Interviewer: The target is a DUF2203 domain-containing protein from Pyrobaculum, possibly a single domain of it: MRLFTLKEANEIIKELRPLLLPVVQTARRWDSLTPQEMEEMERQAEWLLKAAAEMGFIIRDFVNGIVDFPAVTKNGEFVYLCWKVDEPEVMFYHGPEGFRGRRRINPELFQ

The starting binder is a nanobody: QVQLVESGGGLVQPGRSLRLSCAASGYNTSLSEMAWYRQAPGKQRELVASIMLSDSKNYADSVKGRFTISRDNGKNTVYLQMNSLKPEDTAVYYCNVAGSDYWGQGTQVTVSS

Computed backbone of the complex, before any changes:
Amino acid sequence: MRLFTLKEANEIIKELRPLLLPVVQTARRWDSLTPQEMEEMERQAEWLLKAAAEMGFIIRDFVNGIVDFPAVTKNGEFVYLCWKVDEPEVMFYHGPEGFRGRRRINPELFQ
Amino acid sequence: QVQLVESGGGLVQPGRSLRLSCAASGYNTSLSEMAWYRQAPGKQRELVASIMLSDSKNYADSVKGRFTISRDNGKNTVYLQMNSLKPEDTAVYYCNVAGSDYWGQGTQVTVSS
């Protein structure tokens, strides 16, 4: 499993945001999509899932645009750096408890 | 707007099976990683099983080989098949959109002789 630094995660989201945000906006109106719109959204989502798998980060949710990057703190704790697509940068992390338990990043804890 | 409704809980004897369902409305479960959590009295909520967008599945060690998570995208429903139930499986079971604040209200599972 690839582990990400905060810098790497923040570099990735710069390229990811313009690709993910349109899919998220479309997914939020999923109940009103034409079949063509649904199919196009599904193709875009599938491409993003393949790209995420190749790069080693995790798209958790296309409706809320939640993305996790496996990481380790300086103390050796395994965590996820966590980003929502509407957030300007990666500002939070969480353990296995998930998004609800996410805490604000202390930069001294990560590289 | 988003509703997750768990069902299928109950009182059962050890060794028996239950199937939990999580019906979603206002949300398309095929677009998110879905999870089951459980919470016993006085304990923290713990992950039981998750199903990724790729249909890859993860399980807590305590339930591996006994529980199976699945989903039916046509019904917008996620399932937890619980076999060989033990008293330590007693808890309220919650469906969750993984990594989000969307939770159901829970269904009680009680395993008692």

Which part of the target are we looking at?

Designer: The site includes a strand running from I58 through R60 and D61, followed by the loop residues F62, V63 and N64. The target also contributes A27, W30, M41 and L49 from its helices and a connecting loop, along with I66, D68, H94 and a loop from E97 to R100. Numbering is sequential along each chain, so it follows no antibody scheme. Every structure and binding effect here comes from a computational prediction, not a measurement. The starting nanobody has no reliably predicted position on the target.

Interviewer: What does L to F at position 53, in the binder's CDR2 loop, do?

Designer: It ranks worse than the parent, meaning the best design so far, which here is the starting sequence. The side chain stays hydrophobic but becomes a larger, flat ring. Neither design is placed with confidence, so contacts cannot explain the difference.

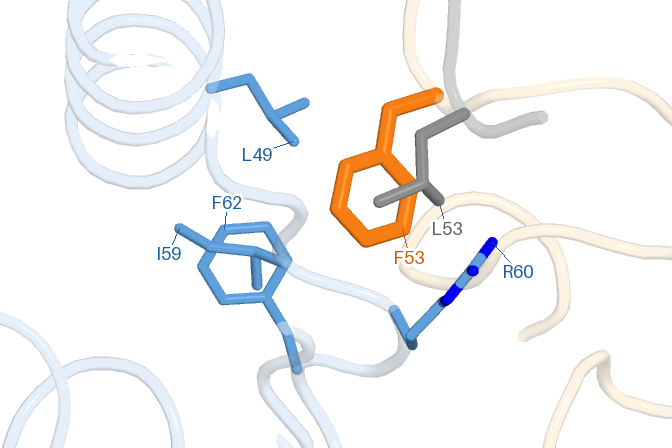
L to F at binder position 53, with the old side chain gray, the new one orange and target residues L49, I59, R60 and F62 blue. The close-ups each come from a single predicted structure, whose polar contacts are dashed; the text goes by what most predictions agree on, which may be fewer bonds.

Interviewer: And E to Y at position 33, in CDR1?

Designer: The predicted effect is negative, so the binder keeps E33. The substitution trades a negative charge for an aromatic ring. Either change could matter, but the binding arrangement is uncertain both before and after.

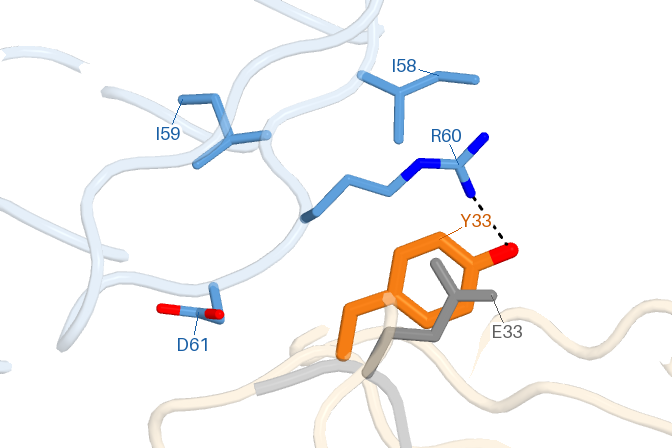
E to Y at binder position 33, with target residues I58 to D61.

Interviewer: Suppose CDR1 takes Y to F at position 27, N to W at position 28 and S to D at position 32.

Designer: That variant comes out behind in the prediction. The loop loses the tyrosine hydroxyl and gains both a bulky ring and an acid. With no dependable placement, I cannot separate their effects.

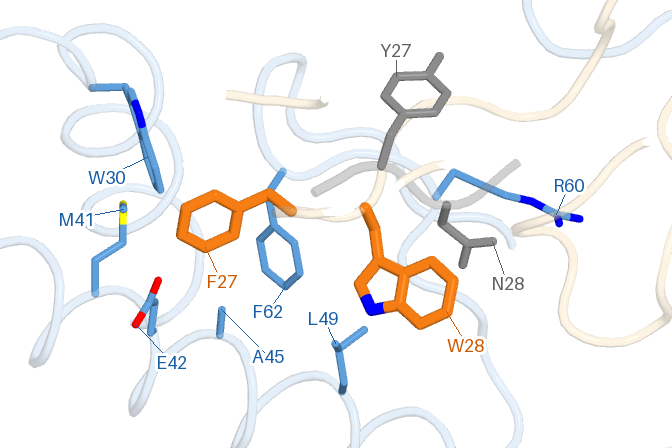
Y to F at position 27 and N to W at position 28, with the old binder laid onto the new pose and target residues including W30, M41 and F62.

Interviewer: What about Y to H at position 27 and L to V at position 31, plus S to T at position 100 in CDR3?

Designer: It is expected to be a weaker binder than the parent. Two CDR1 side chains shrink and one in CDR3 gains a methyl group, but how the nanobody meets the target remains unresolved.

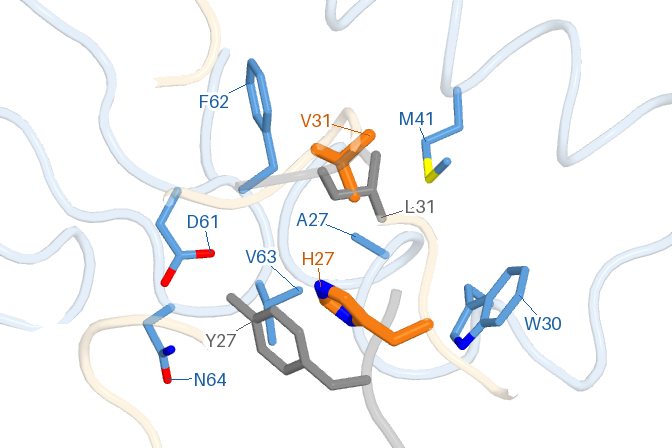
L to V at binder position 31 and Y to H at position 27, with target residues including W30, M41, D61 and F62.

Interviewer: Take one substitution in each CDR: Y to L at position 27, L to K at position 53 and A to N at position 98.

Designer: Together they rank worse. CDR1 loses a ring, CDR2 gains a positive charge and CDR3 becomes more polar. There are no trustworthy contacts to single out any of them.

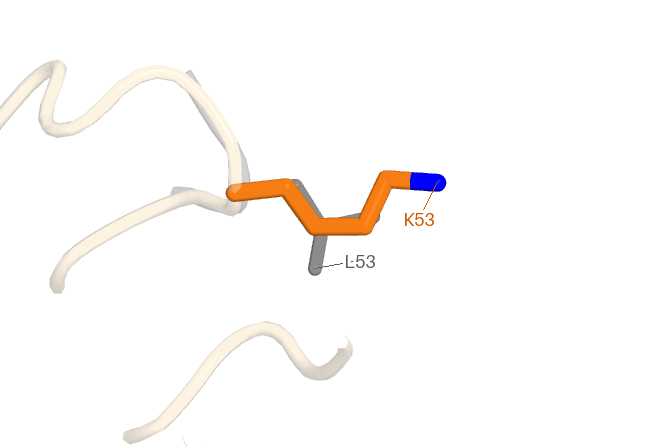
L to K at position 53, with the old binder laid onto the new pose and no target residue close enough to draw.

Interviewer: How does S to N at position 32 fare?

Designer: It falls behind the parent in the prediction. Asparagine is polar like serine but takes more room. Size may be the issue, although the complex is too uncertain to show it.

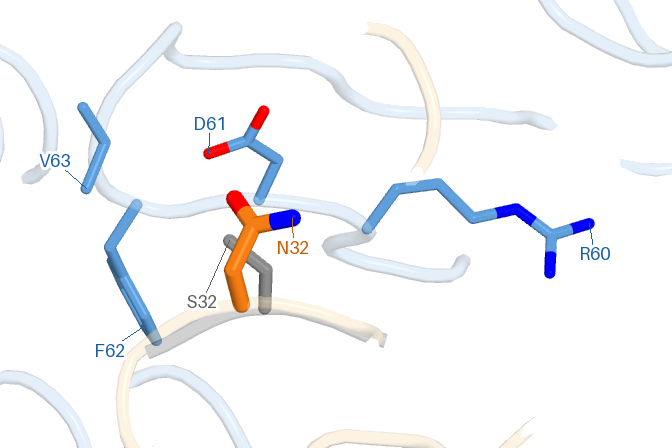
S to N at binder position 32, with target residues R60 to V63.

Interviewer: And L to F at position 31?

Designer: The ranking is about level, and L31 stays. A larger hydrophobic side chain seems tolerated at this CDR1 position, though the nanobody still has no settled place on the target.

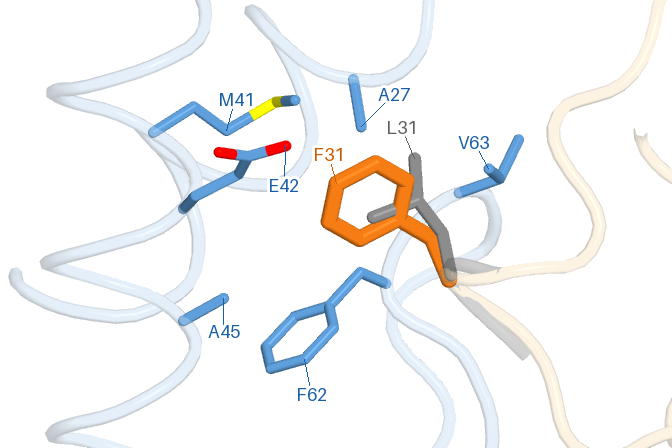
L to F at binder position 31, with target residues including A27, M41, F62 and V63.

Interviewer: What does S to D at position 32 do by itself?

Designer: Its predicted effect is negative. Aspartate is about the size of asparagine and adds a charge. Since the neutral amide also ranks worse, charge is unlikely to be the whole explanation, and no reliable contacts take us further.

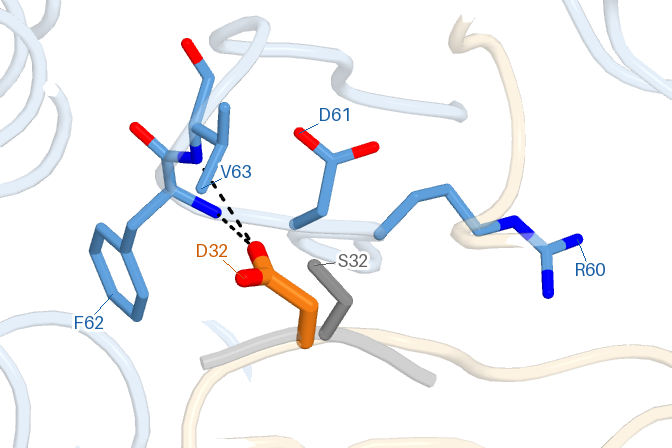
S to D at binder position 32, with target residues R60 to V63.

Interviewer: Now combine S to D at position 32 with L to I at position 53 and, in CDR3, D to M at position 101.

Designer: This ranks worse than the parent, and its placement is again uncertain. The binder's D32 is already unfavorable alone, so the variant says little about the isoleucine or the methionine.

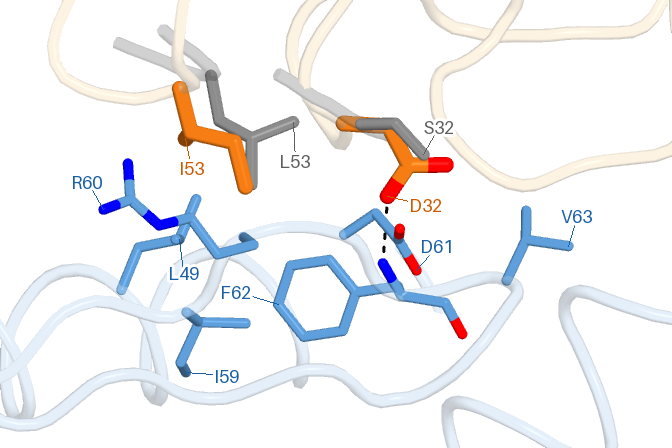
S to D at binder position 32 and L to I at position 53, with target residues including L49, D61 and F62.

Interviewer: What happens with G to V at position 26, E to Y at position 33 and D to S at position 101?

Designer: A weaker binder is expected. The variant removes two acids and replaces a flexible CDR1 glycine. Y33 may contribute, given its result alone, but there is no well-defined interface to check that against.

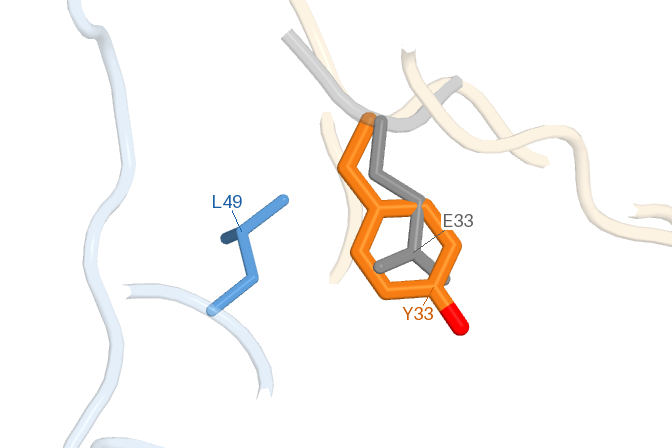
E to Y at position 33, with the old binder laid onto the new pose and target residue L49.

Interviewer: And L to W at position 53?

Designer: It comes out behind in the prediction, leaving the starting sequence as the parent. Both aromatic replacements here rank below leucine, which suggests that bulk is unwelcome, though neither gives a convincing pose.

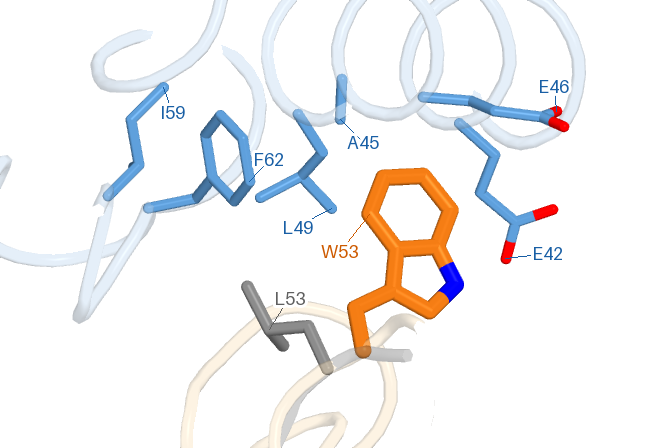
L to W at binder position 53, with target residues including A45, L49 and F62.

Interviewer: What about L to V at position 53?

Designer: That ranks better and becomes the parent. The nanobody now has a credible position, with its V53 resting against the target's L49 and F62. Valine is shorter than leucine and branches next to the backbone. My inference is that this hydrophobic patch leaves limited room, which also fits the phenylalanine and tryptophan results.

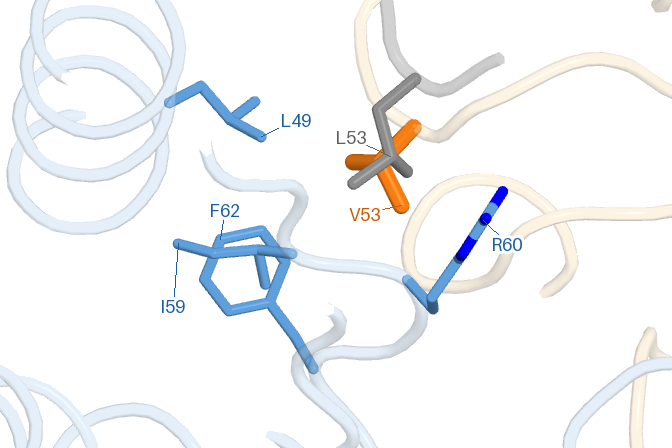
L to V at binder position 53, with target residues L49, I59, R60 and F62.

Interviewer: On that parent, what does S to R at position 32 do?

Designer: The predicted effect is negative, so S32 stays. In the parent, this serine forms a hydrogen bond with the target's D61. Arginine might seem a natural partner for that acid, yet the pose becomes uncertain. Neutral, negative and positive replacements have each ranked worse, and all are larger than serine, so space is probably tight.

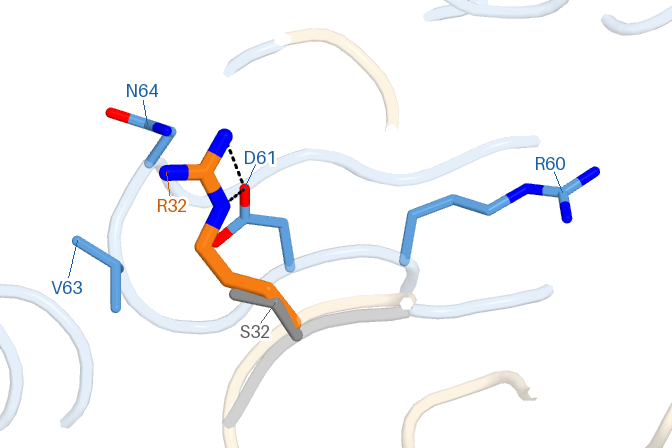
S to R at binder position 32, with target residues R60, D61, V63 and N64.

Interviewer: How about S to F at position 54, in CDR2?

Designer: It ranks worse and is dropped. The binder's S54 only grazes the target's L49. A ring could in principle extend that contact, but the variant loses its defined placement, perhaps because the ring does not fit.

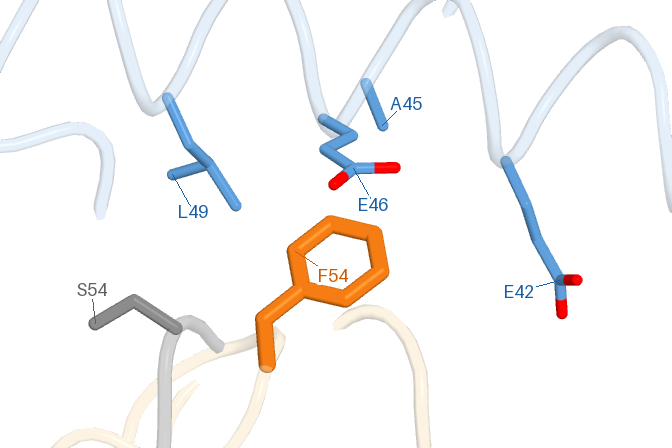
S to F at binder position 54, with target residues E42, A45, E46 and L49.

Interviewer: And G to F at position 99, in CDR3?

Designer: This is expected to be a stronger binder, and it is the new parent. The glycine only brushes the target's F99 and R100. The binder's new F99 lies against the target's R60, H94 and G98, and its L31 also gains contact with the target's F62. The ring plausibly fills space that glycine leaves empty, and aromatic faces pair well with the flat groups of arginine and histidine.

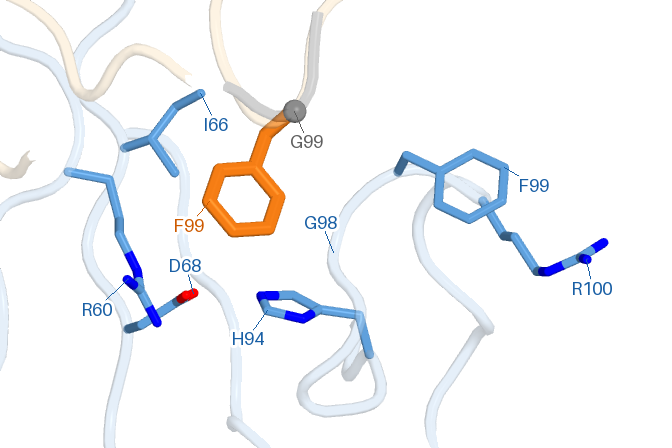
G to F at binder position 99, with target residues including R60, H94, G98, F99 and R100.

Interviewer: What does L to Y at position 31 do?

Designer: The prediction is essentially unchanged, so the parent keeps L31. Leucine nestles among the target's A27, M41, F62 and V63. Tyrosine instead meets the target's W30, M41 and V63 and adds a hydrogen bond to E42. Both keep a backbone-to-backbone hydrogen bond with the target's F62. It looks like an even trade, in which an extra hydrogen bond brings no net gain.

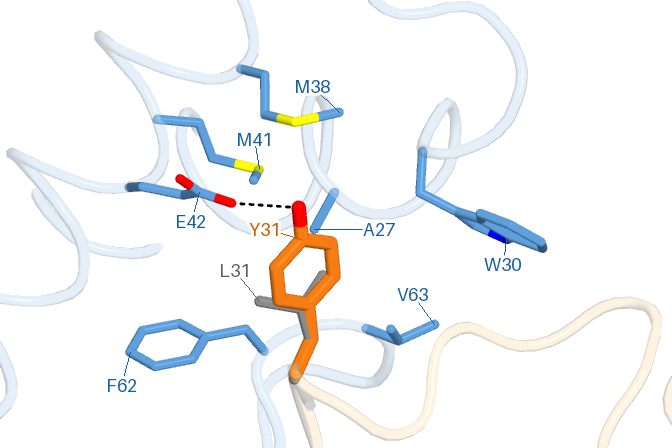
L to Y at binder position 31, with target residues including A27, W30, M41, E42 and F62.

Interviewer: Suppose L to Y at position 31 comes with Y to F at position 27 and F to I at position 99.

Designer: That variant comes out far behind in the prediction, and the parent stands. The parent's Y27 forms hydrogen bonds with the target's D61 and N64 and leans on V63. F27, lacking the hydroxyl, makes only a glancing contact with the target's W30. At binder position 99, isoleucine gives up the target's R60, H94 and G98 for D61, N64 and I66. The binder's Y31 contacts the target's M41, bonds to E42 and keeps the backbone bond to F62. Because Y31 alone is neutral, I suspect position 27, position 99 or both, but the variant does not separate them.

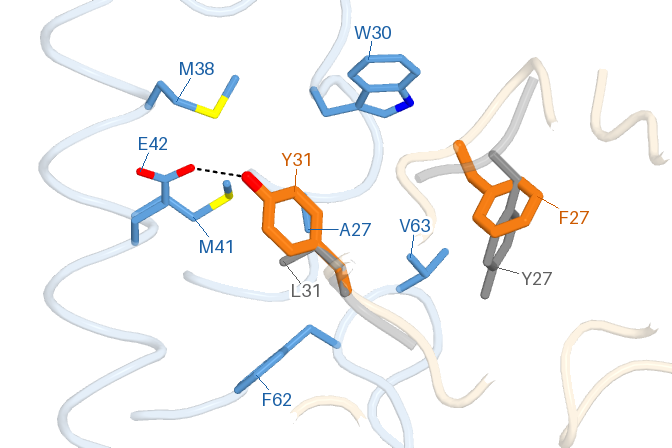
L to Y at binder position 31 and Y to F at position 27, with target residues including W30, M41, E42 and V63.

Interviewer: And N to V at position 28, in CDR1?

Designer: The predicted effect is positive, and V28 is carried forward. Both side chains sit against the target's W30, and a nonpolar valine may suit the indole ring better than an amide does. The binder's L31 loses its contact with the target's V63, however, so the contacts alone do not account for the gain.

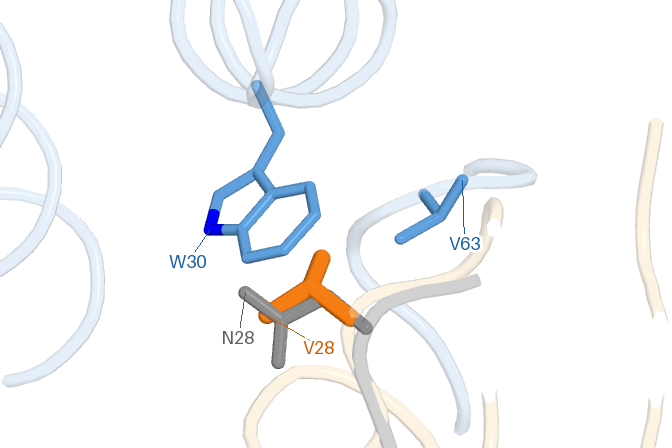
N to V at binder position 28, with target residues W30 and V63.

Interviewer: What about T to V at position 29 and S to A at position 32, with M to E at position 52 in CDR2?

Designer: The combination comes out ahead in the prediction, and all three are kept. Binder position 29 has no consistent contact with the target before or after. The binder's A32 gives up serine's hydrogen bond to the target's D61 but still sits against that residue, which fits the idea that small size matters here. The binder's M52 lies against the target's I58, whereas E52 just skims I58 and R60. Attraction to that arginine is possible, but the contacts offer no clear explanation, and no single substitution can take the credit.

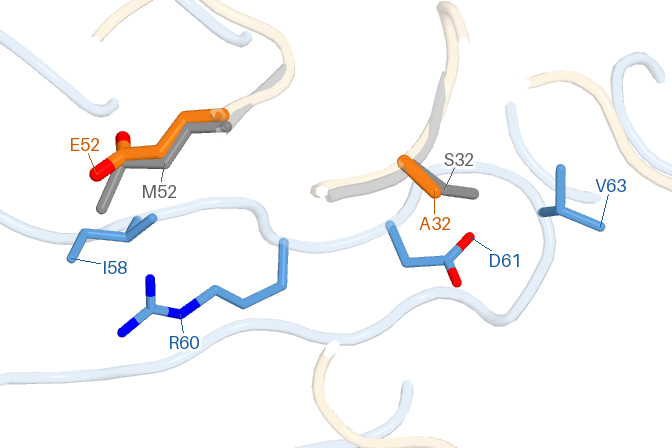
S to A at binder position 32 and M to E at position 52, with target residues I58, R60, D61 and V63.

Interviewer: Which design ranks best overall?

Designer: The one that last variant produces: QVQLVESGGGLVQPGRSLRLSCAASGYVVSLAEMAWYRQAPGKQRELVASIEVSDSKNYADSVKGRFTISRDNGKNTVYLQMNSLKPEDTAVYYCNVAFSDYWGQGTQVTVSS

It carries V28, V29, A32, E52, V53 and F99. It ranks far better than the start, and its predicted interface is moderately confident.

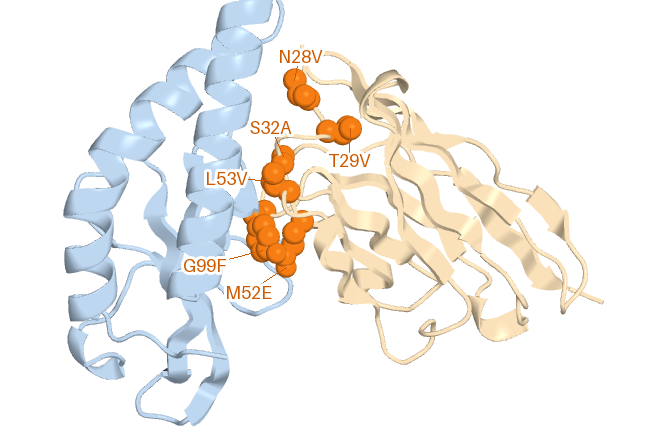
The whole final complex, with the target pale blue, the binder pale orange and the side chains that differ from the start as orange spheres.

Interviewer: So what does this target want from a binder?

Designer: The predictions favor a CDR1 that lies along the target's R60 to N64. The binder's L31 and E33 pair through backbone hydrogen bonds with the target's F62 and R60, respectively, and E33 also forms a salt bridge with R60, which argues for keeping that acid. The binder's Y27 supplies hydrogen bonds to the target's D61 and N64.

Around that polar core, they favor hydrophobic side chains sized to their places: valine at binder position 28 against the target's W30, valine at 53 against L49 and F62, and phenylalanine at 99 against R60, H94 and G98. Binder position 31, beside the target's M41, F62 and V63, accepts leucine or an aromatic ring, while position 32 does best small, as serine or alanine. In the framework, the binder's Y37 meets the target's F99 and its Q44 bonds to the target's R100, though no variant tests either.

The predictions disfavor larger side chains at binder position 32 whatever their charge, aromatic bulk at 53 or 54, and tyrosine in place of E33. They also argue against giving up the binder's Y27 hydroxyl and F99 ring together.